The target is a histidine phosphatase family protein from Exiguobacterium.

Target sequence: MTTIYFVRHAESPKTDLSERTRGLTDAGQMAAARVSRFLTTEKIDFFYSSPYQRSLLTIEGAARSLGQAIRIDENLRECVFSGQNQTMPQTDVYPLVRQMFADHTFSHDGSETFRSCQHRGIKILMAILQEHEGKRIVIGTHGMIMTAMLHHFDAMYDFYFLQQTTKPDIYKLQFKNTELVLISKHPLHLQN

Starting minibinder sequence: MIKFRDEDEREVFLRFLEFVKRFTKRGRIEVEVVYEGDESVEYIFYDDGEVVATLRLPRNRDII

The two are predicted to dock like this:
């Protein structure tokens, strides 16, 4: 059994900063501390992350506490919602994301498609599963790409599933080789 | 007795309920609405009297 912890980044400011560099809110930093307290108890062997600052900041406390480096992979970055990859208002993002789940080949204004986002996420996930058989791995990533990767295993992980995820959120996945056999959500809300 | 603001909110709740059943005992799940306002709604899910999950849905469509 290989164990994957998908970690959606904590709350990030909605500013004019680029997608790569926007960090965490004060509330997001407090929530990242709760993520660290949980992950340091889970005997993590490896840390992977999106290159985006908000993802790195969410898991870096756990990685530092365990004396581990974070392996950065571009394939774990959030779905690209525009050709310039700048932060987009949620009033524009919501209908775009709905359409991307409804039509996996849909693209608007230079966005990725759902299919493209899913494919690159699954590519890195399968590489991690093949390299680290029997290990426990944290993968820091984002809401849309995390849901797209889950969707590969079961179509119930869709537009509506994405909407219930929080910032941060942790899903524990157990694989037999490349088959997802168990999934659960860590109740960060109930943690002190 | 649970009221949903719109169809999207209903579908989100149902997806979450389906998900909760995948990692809990498959007994009768009970749900309590612990907050409802214009900005969000919050639920607690119980399995045989024990809290097994919480769900917080923002009503501002902040999903990314």
């Amino acid at each position: 059994m290989t164990t994957i912890y998908f970690v959606r980044h904590a709350e990030s400011p909605k500013t004019d900063l680029s997608e790569r560099t926007r960090g965490l809110t004060d509330a997001g930093q407090m929530a990242a501390a709760r993520v660290s307290r949980f992950l340091t108890t889970e005997k993590i062997d490896f840390f992977y992350s999106s290159p985006y600052q908000r993802s790195l900041l969410t898991i870096e406390g756990a990685a530092r506490s365990l004396g581990q480096a974070i392996r950065i992979d571009e394939n774990l970055r959030e779905c690209v919602f525009s050709g310039q990859n700048q932060t987009m208002p949620q009033t524009d993002v919501y209908p775009l994301v709905r359409q991307m789940f409804a039509d996996h080949t849909f693209s608007h204004d230079g966005s990725e498609t759902f299919r493209s986002c899913q494919h690159r996420g699954i590519k890195i996930l399968m590489a991690i599963l093949q390299e680290h058989e029997g290990k426990r791995i944290v993968i820091g990533t984002h809401g849309m790409i995390m849901t797209a990767m889950l969707h590969h295993f079961d179509a119930m992980y869709d537009f509506y599933f994405l909407q219930q995820t929080t910032k941060p959120d942790i899903y524990k996945l157990q694989f037999k080789n490349t088959e997802l056999v168990l999934i659960s959500k860590h109740p960060l809300h109930l943690q002190n | 007795m649970i009221k949903f603001r719109d169809e999207d909110e209903r579908e989100v709740f149902l997806r979450f309920l389906e998900f909760v059943k995948r990692f809990t005992k498959r007994g009768r799940i009970e749900v309590e609405v612990v907050y409802e306002g214009d900005e969000s709604v919050e639920y607690i899910f119980y399995d045989d009297g024990e809290v097994v999950a919480t769900l917080r849905l923002p009503r501002n469509r902040d999903i990314i």

None of these binders has been made or tested; all structures and effects on binding are computed predictions.

## Step 1: D8→V and R61→L

Binder D8, in the first helix, hydrogen-bonds to target Y94, forms a salt bridge with R98 and rests against Y160. Binder R61, in the tail loop, lies against target Y94, near the like-charged R98. With D8→V and R61→L, predicted affinity seems far lower than that of the starting design.

No reliable placement on the target emerges. Valine cannot make aspartate's polar bonds, which may outweigh any relief from removing arginine's charge. We keep the starting design.

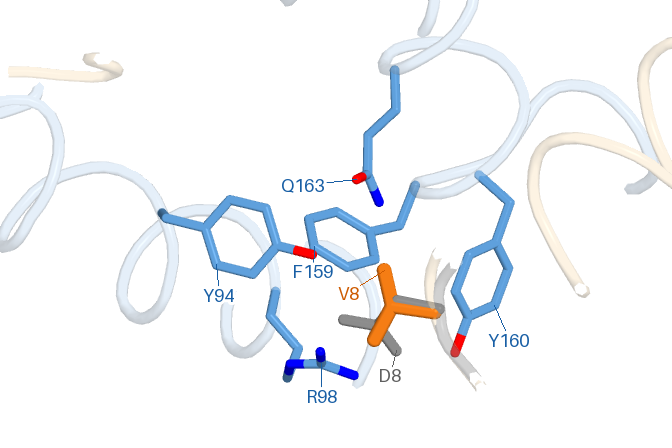
D8→V overlaid on the earlier pose near target Y94, R98 and Y160, with the old side chain gray, the new one orange and target residues blue. In every panel, a dashed line is a polar contact in that particular model; the discussion ignores those that don't recur across predictions.

## Step 2: E11→V and F23→Q

In the same helix, binder E11 touches target Y160, and binder F23 touches target S184. What is modeled here is E11→V with F23→Q, and the pair appears to leave binding about the same.

V11 still meets Y160, but Q23 finds no steady partner. Binder R15 gains a hydrogen bond to the backbone of target M156, while binder F19 loses target Y157 and I183, and binder R22 loses its salt bridge to target D154. Gains and losses may cancel. Neither edit is kept.

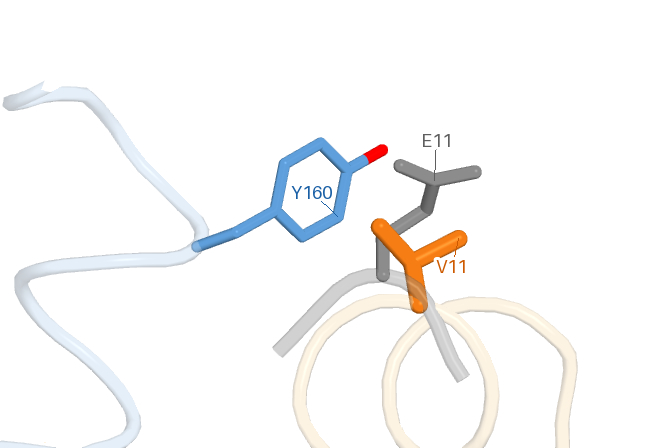
E11→V beside target Y160.

## Step 3: E11→M and F23→Y

The same binder residues, facing target Y160 and S184, now receive E11→M and F23→Y. This variant looks, in the prediction, like a better binder than the starting design.

M11 lies against Y160, Y23 shifts to target L182 and I183, and binder R15 gains contact with target F161. Methionine's flexible, nonpolar chain plausibly suits an aromatic neighbor, and tyrosine preserves a ring at position 23, though we cannot divide the credit. Both edits enter the best design so far.

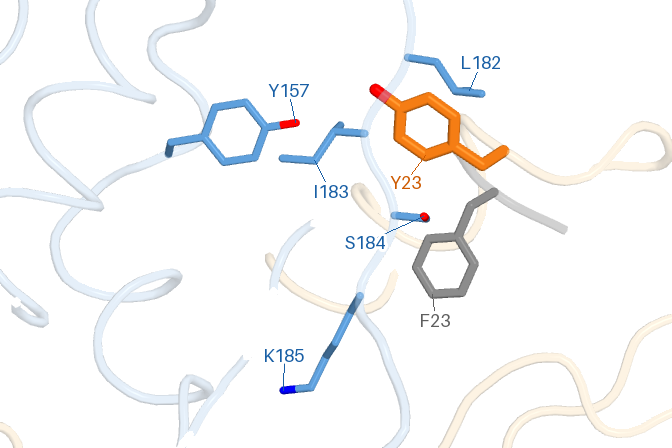
F23→Y among target Y157, L182, I183, S184 and K185.

## Step 4: M11→S, F16→L and R22→F

Along the helix, binder M11 touches target Y160, binder F16 touches target Q164, and binder R22 pairs with target D154 while leaning on M156. Now, when it comes to M11→S, F16→L and R22→F, predicted binding gets much worse.

The complex has no dependable arrangement. Two side chains shrink and a salt bridge becomes impossible, and any of these changes could be responsible. All three are dropped.

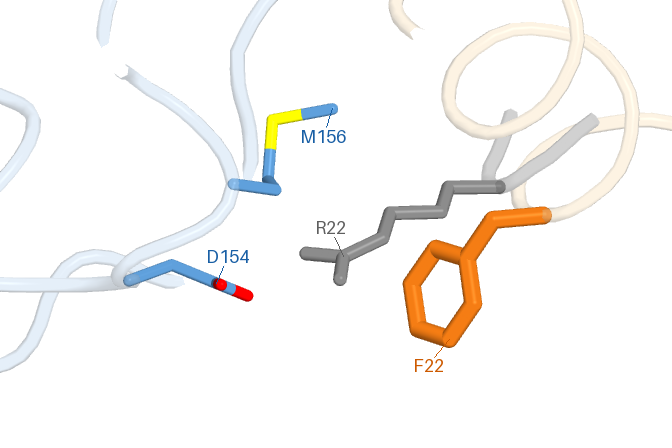
R22→F overlaid on the earlier pose, near target D154 and M156.

## Step 5: F16→I, R22→F and L57→M

Binder F16 and L57, the latter in the third strand, both touch target Q164; binder R22 holds target D154 and M156. What F16→I, R22→F and L57→M are predicted to do to binding is weaken it greatly.

Again the binder's position is uncertain. Steps 4 and 5 both remove the ring at 16 and the positive charge at 22, so both losses are suspects. The step 3 design stays.

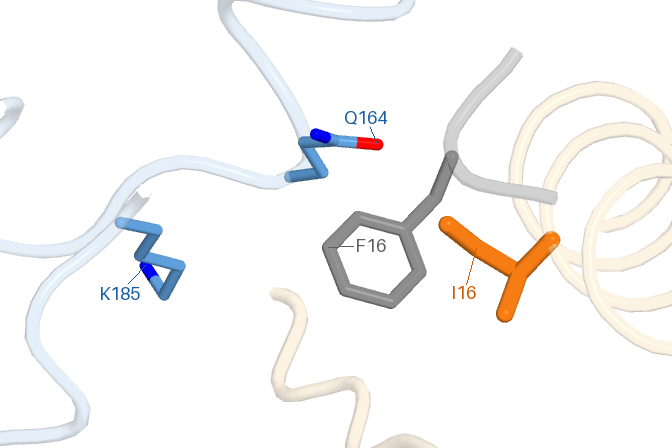
F16→I near target Q164 and K185.

## Step 6: M11→E, V12→I and I63→L

Binder M11 touches target Y160, and binder V12 sits against target Y160, Q163 and Q164. In the tail, binder I63 meets target Y94, V97 and Q163, and its backbone hydrogen-bonds to target R8 and Q90. With M11→E, V12→I and I63→L, computed affinity seems far lower than that of the best design so far.

All three positions keep their partners, and L63 adds target L162. However, binder R15 loses its packing against target M156 and F161, and binder Y23 loses target L182. Extra bulk at 12 or the charge at 11 may unsettle the helix. We discard the edits.

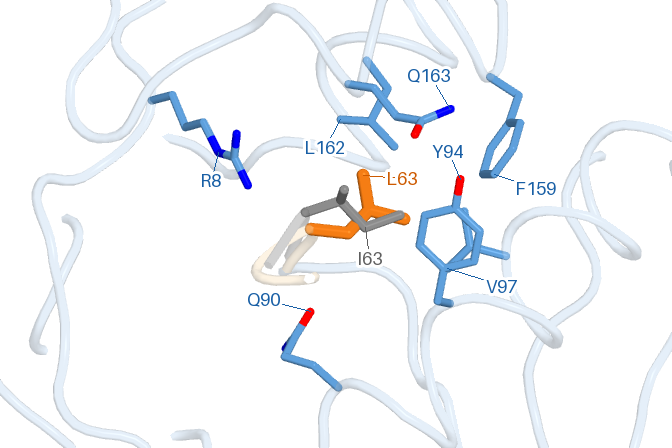
I63→L with target R8, Q90, Y94, V97, L162 and Q163.

## Step 7: D8→E and K21→E

Binder D8 engages target Y94, R98 and Y160, whereas binder K21, also in the helix, has no steady target contact. What is modeled in this case is D8→E with K21→E, and it appears to impair binding.

E8 keeps the hydrogen bond and salt bridge and adds packing against target Y94 and Q163. Binder I63 gains target F159, and E21 remains unengaged. These contacts do not explain the decline, a reminder that touching more need not help. Neither edit stays.

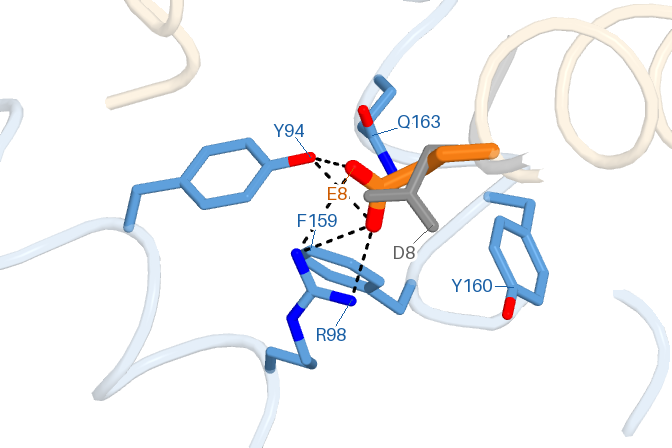
D8→E with target Y94, R98, Y160 and Q163.

## Step 8: D8→E and M11→E

Here D8→E, at the binder's link to target Y94 and R98, accompanies M11→E, beside target Y160. The modeled variant looks like a much worse binder than the best design so far.

E8 behaves as in step 7 and E11 still touches Y160, while binder Y23 loses target L182. The steeper fall suggests that glutamate costs more at 11 than at 21, perhaps because it puts charge against an aromatic surface. Both edits are set aside.

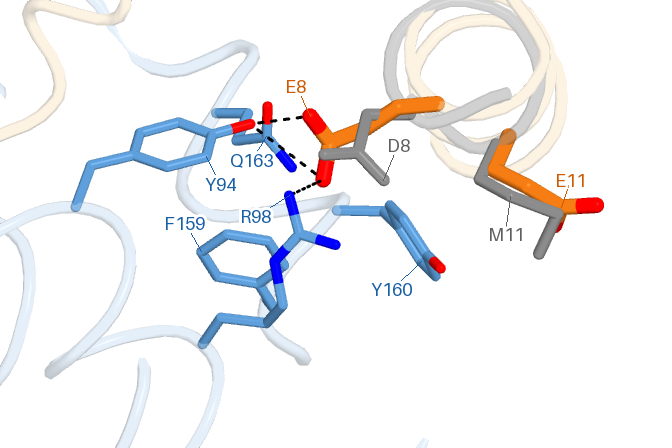
D8→E and M11→E near target Y94, R98 and Y160.

## Step 9: D8→S, R15→N and I63→V

Binder D8 bonds to target Y94 and R98, and binder I63 nestles against target Y94, V97 and Q163. Binder R15 forms a salt bridge with target D158, hydrogen-bonds to the M156 backbone and lies along Y160 and F161. When it comes to D8→S, R15→N and I63→V, binding is expected to get much worse.

No trustworthy complex results. Removing the binder's half of two salt bridges while trimming a hydrophobic side chain probably takes away too much. The step 3 design remains.

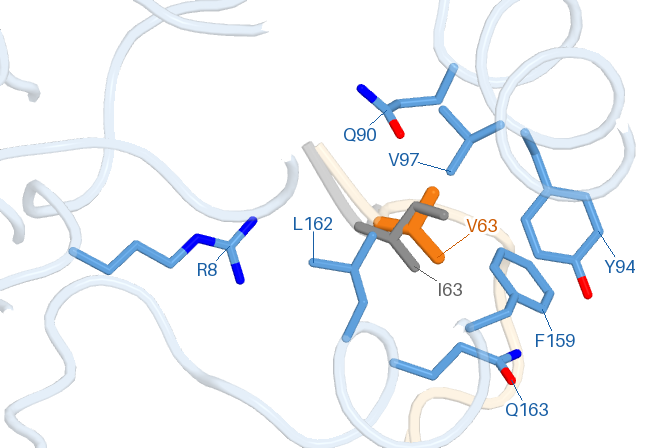
I63→V near target Y94, V97 and Q163.

## Step 10: K21→R, V51→P and R59→Y

Binder K21 in the helix, V51 in the third strand and R59 in the tail loop all lack steady target contacts. What K21→R, V51→P and R59→Y do to predicted binding is strengthen it greatly.

P51 now rests against target L190, while R21 and Y59 still have no regular partner. Binder F16 gains target K185, binder Y23 trades target L182 and I183 for S184, and binder T54 loses a hydrogen bond to target H189. Proline offers leucine a nonpolar ring and restricts the backbone, which may help seat the strand, but the other edits could contribute indirectly. All three join M11 and Y23 in the best design so far.

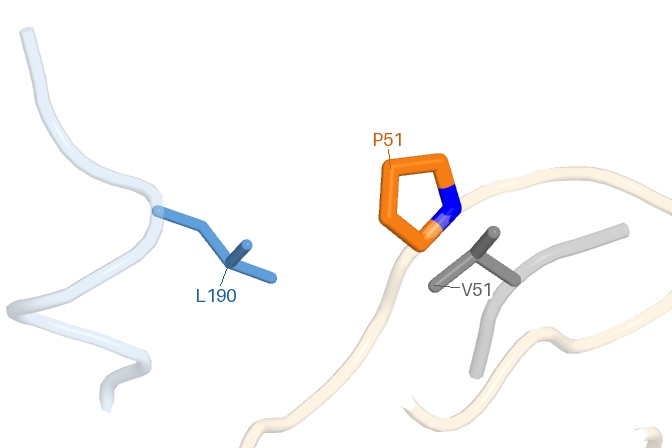
V51→P beside target L190.

## Step 11: M11→E and I63→L

Binder M11 still touches target Y160, and binder I63 still meets target Y94, V97 and Q163. With M11→E and I63→L, predicted affinity seems lower than that of the step 10 design.

Both positions retain their partners, and L63 adds a backbone hydrogen bond to target Q90, but binder I64 loses target V97. Leucine's different branching may displace its neighbor, and glutamate at 11 is again a suspect. The decline is milder than in step 6, which included V12→I, although the parent designs differ. Neither edit is retained.

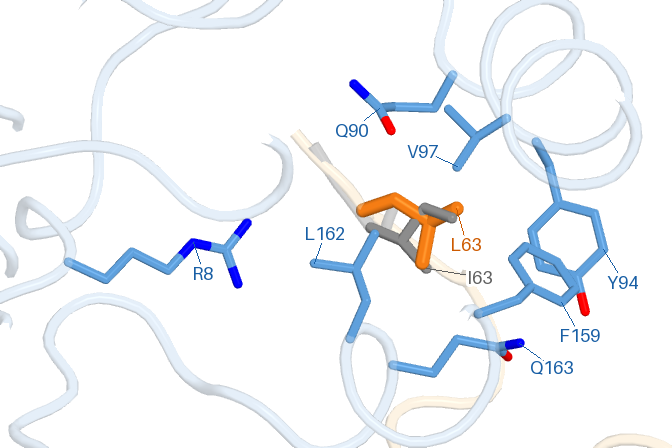
I63→L among target R8, Q90, Y94, V97 and Q163.

## Step 12: V12→Q, P51→I and V52→L

Binder V12 fits against target Y160, Q163 and Q164. On the strand, binder P51 touches target L190, and binder V52 only grazes target P187 and L190. What is modeled is V12→Q, P51→I and V52→L, and together they appear to impair binding severely.

The binder has no well-defined position. A longer, polar residue may fit poorly at 12, and losing the proline may also matter. We keep the step 10 design.

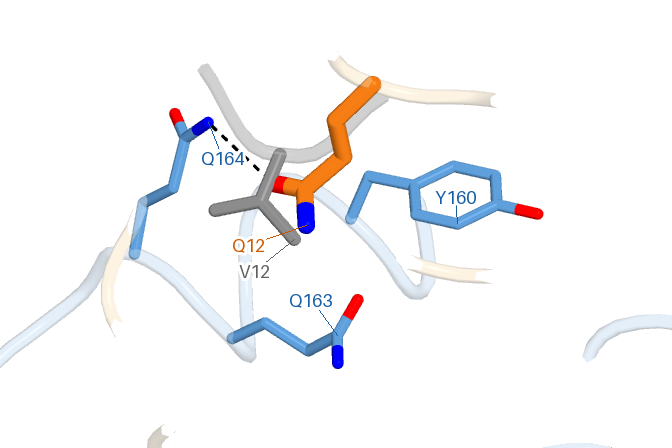
V12→Q near target Y160, Q163 and Q164.

## Step 13: F16→E and F19→K

Binder F16 touches target Q164 and K185, while binder F19 spreads across target Y157, F161, Y171, I183, S184 and K185. The F16→E, F19→K variant looks, as computed, like a far worse binder than the best design so far.

E16 only brushes target Q164, and K19 only brushes target M156. Binder R15 and Y23 also lose packing, despite small gains in the tail. Charged chains are probably poor substitutes for rings on this largely aromatic, nonpolar patch. Both edits are rejected.

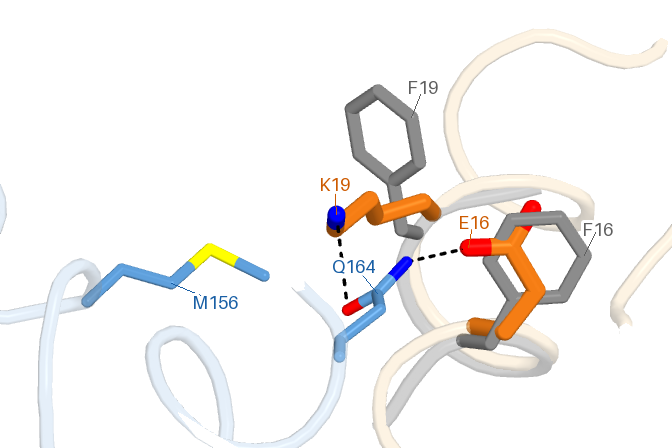
F19→K and F16→E near target M156 and Q164, with the old binder overlaid on the new pose.

## Step 14: M11→Q and V12→L

Binder M11 and V12 share target Y160, and V12 also reaches target Q163 and Q164. Now, with M11→Q and V12→L, modeled binding gets much worse.

Both keep their partners, and binder D8 gains a hydrogen bond to Y160. Yet binder R15 again loses packing on target M156 and F161, and binder F16 loses Q164. As in step 6, a larger residue at 12 may prop the helix away, though position 11 changes both times. Neither edit is carried forward.

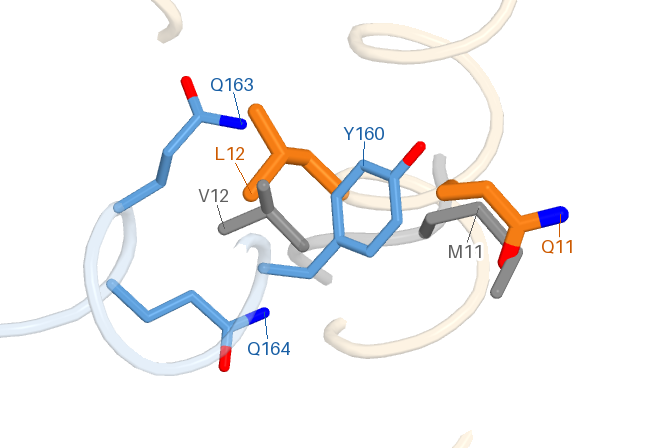
V12→L and M11→Q against target Y160, Q163 and Q164.

## Step 15: M11→F, F19→V and L55→A

Binder M11 touches target Y160, binder F19 covers the patch around target F161 and Y171, and binder L55, on the strand, meets target Q164. What M11→F, F19→V and L55→A are expected to do to binding is weaken it sharply.

No convincing bound arrangement appears. Valine is nonpolar but probably too small to replace the ring at 19, although the other edits may share the blame. The step 10 design stands.

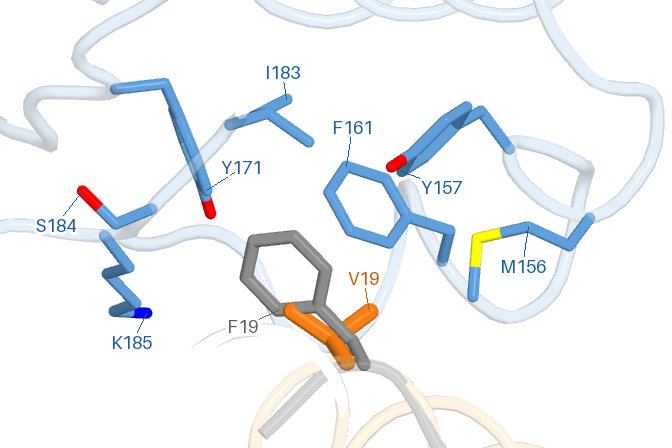
F19→V overlaid on the earlier pose, among target Y157, F161, Y171 and I183.

## Step 16: T54→D, L55→F and N60→D

On the strand, binder T54 touches target H189 and L190, and binder L55 touches target Q164; binder N60, in the loop, has no steady partner. With T54→D, L55→F and N60→D, affinity seems lower in the prediction than for the best design so far.

D54 keeps H189 and gains a backbone hydrogen bond to target K185, but loses L190. F55 keeps Q164, D60 skims target Q90, and binder I44 and I64 reach target L190 and E78, respectively. Aspartate may suit a neighboring leucine less well than threonine does, but the contacts give no clear explanation. We drop all three.

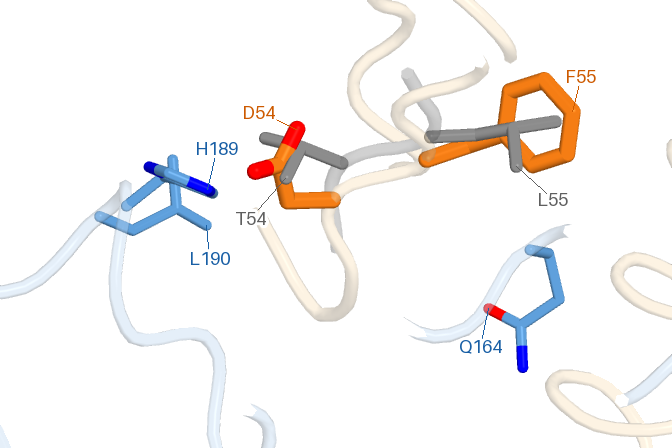
T54→D and L55→F with target Q164, H189 and L190.

## Step 17: F16→L and I63→M

Binder F16 lies against target Q164 and K185. Binder I63 meets target Y94, V97 and Q163, with a backbone hydrogen bond to target R8. What is modeled here is F16→L with I63→M, and it appears to impair binding greatly.

L16 retains only Q164, and M63 only Q163. Both replacements are hydrophobic, so shape probably matters as well as nonpolar character. Neither is kept.

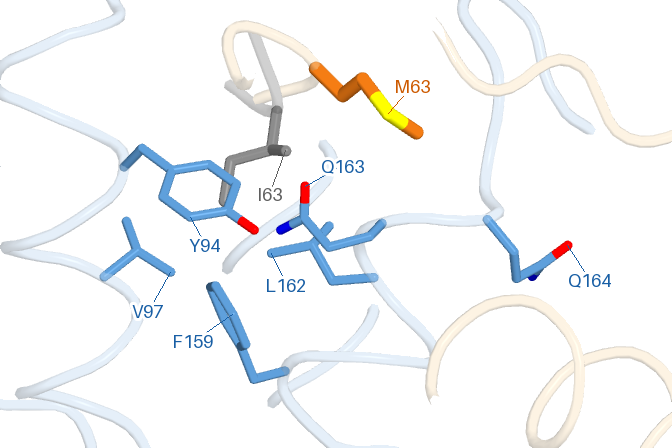
I63→M near target Y94, V97 and Q163.

## Step 18: D8→Q, F16→R and D62→Y

Binder D8 bonds to target Y94 and R98, binder F16 touches target Q164 and K185, and binder D62, in the tail, forms salt bridges with target K14 and K167. The D8→Q, F16→R, D62→Y variant looks like a far worse predicted binder than the best design so far.

Its placement is unresolved. Two acids that paired with positive target residues disappear, and arginine brings a like charge toward K185; any of these could hurt. The edits are discarded.

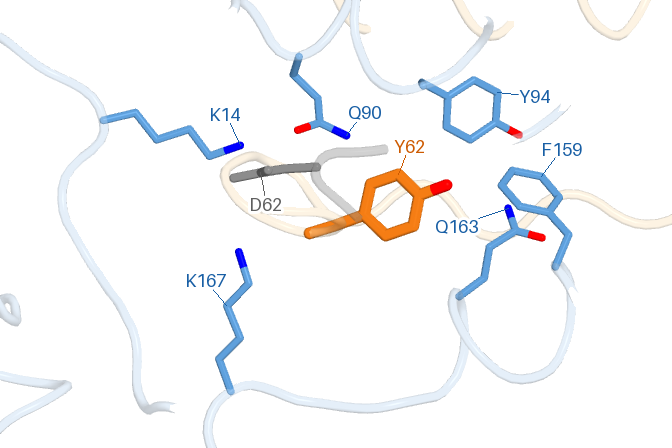
D62→Y near target K14, Q90 and K167.

## What the predictions favor

The best design overall comes from step 10 and carries E11→M, K21→R, F23→Y, V51→P and R59→Y. It has a confidently modeled interface and is predicted to bind far better than the starting design.

Final sequence: MIKFRDEDERMVFLRFLEFVRRYTKRGRIEVEVVYEGDESVEYIFYDDGEPVATLRLPYNRDII

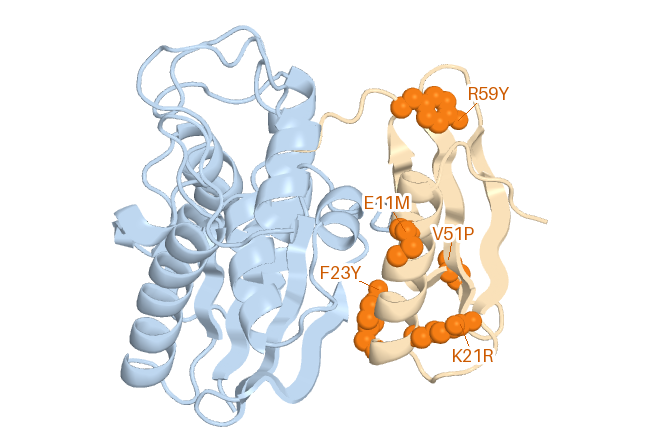
The final complex, with the target pale blue, the binder pale orange and the side chains that differ from the start as orange spheres.

Since every step combines edits, preferences at single positions remain inferences. Along the binder's helix, the predictions favor a flexible nonpolar M11 against target Y160 and a small V12 beside target Y160, Q163 and Q164. They favor aromatic rings further along: binder F16 at target Q164 and K185, binder F19 on the patch around target Y157, F161 and Y171, and binder Y23 at target S184.

Complementary charges accompany this packing. Binder D8 pairs with target R98, binder R15 with target D158, binder R22 with target D154, and binder D62 with target K14 and K167. On the strand, the favored design sets binder P51 and T54 against target L190, and binder L55 against target Q164. In the tail, branched hydrophobic I63 and I64 cover target F81, V93, Y94 and V97, while their backbone bonds to target R8 and K167.

The predictions argue against glutamate at binder position 11, larger residues at 12, smaller or charged replacements at 16 and 19, swapping out isoleucine at 63, and lengthening D8 or removing the paired charges.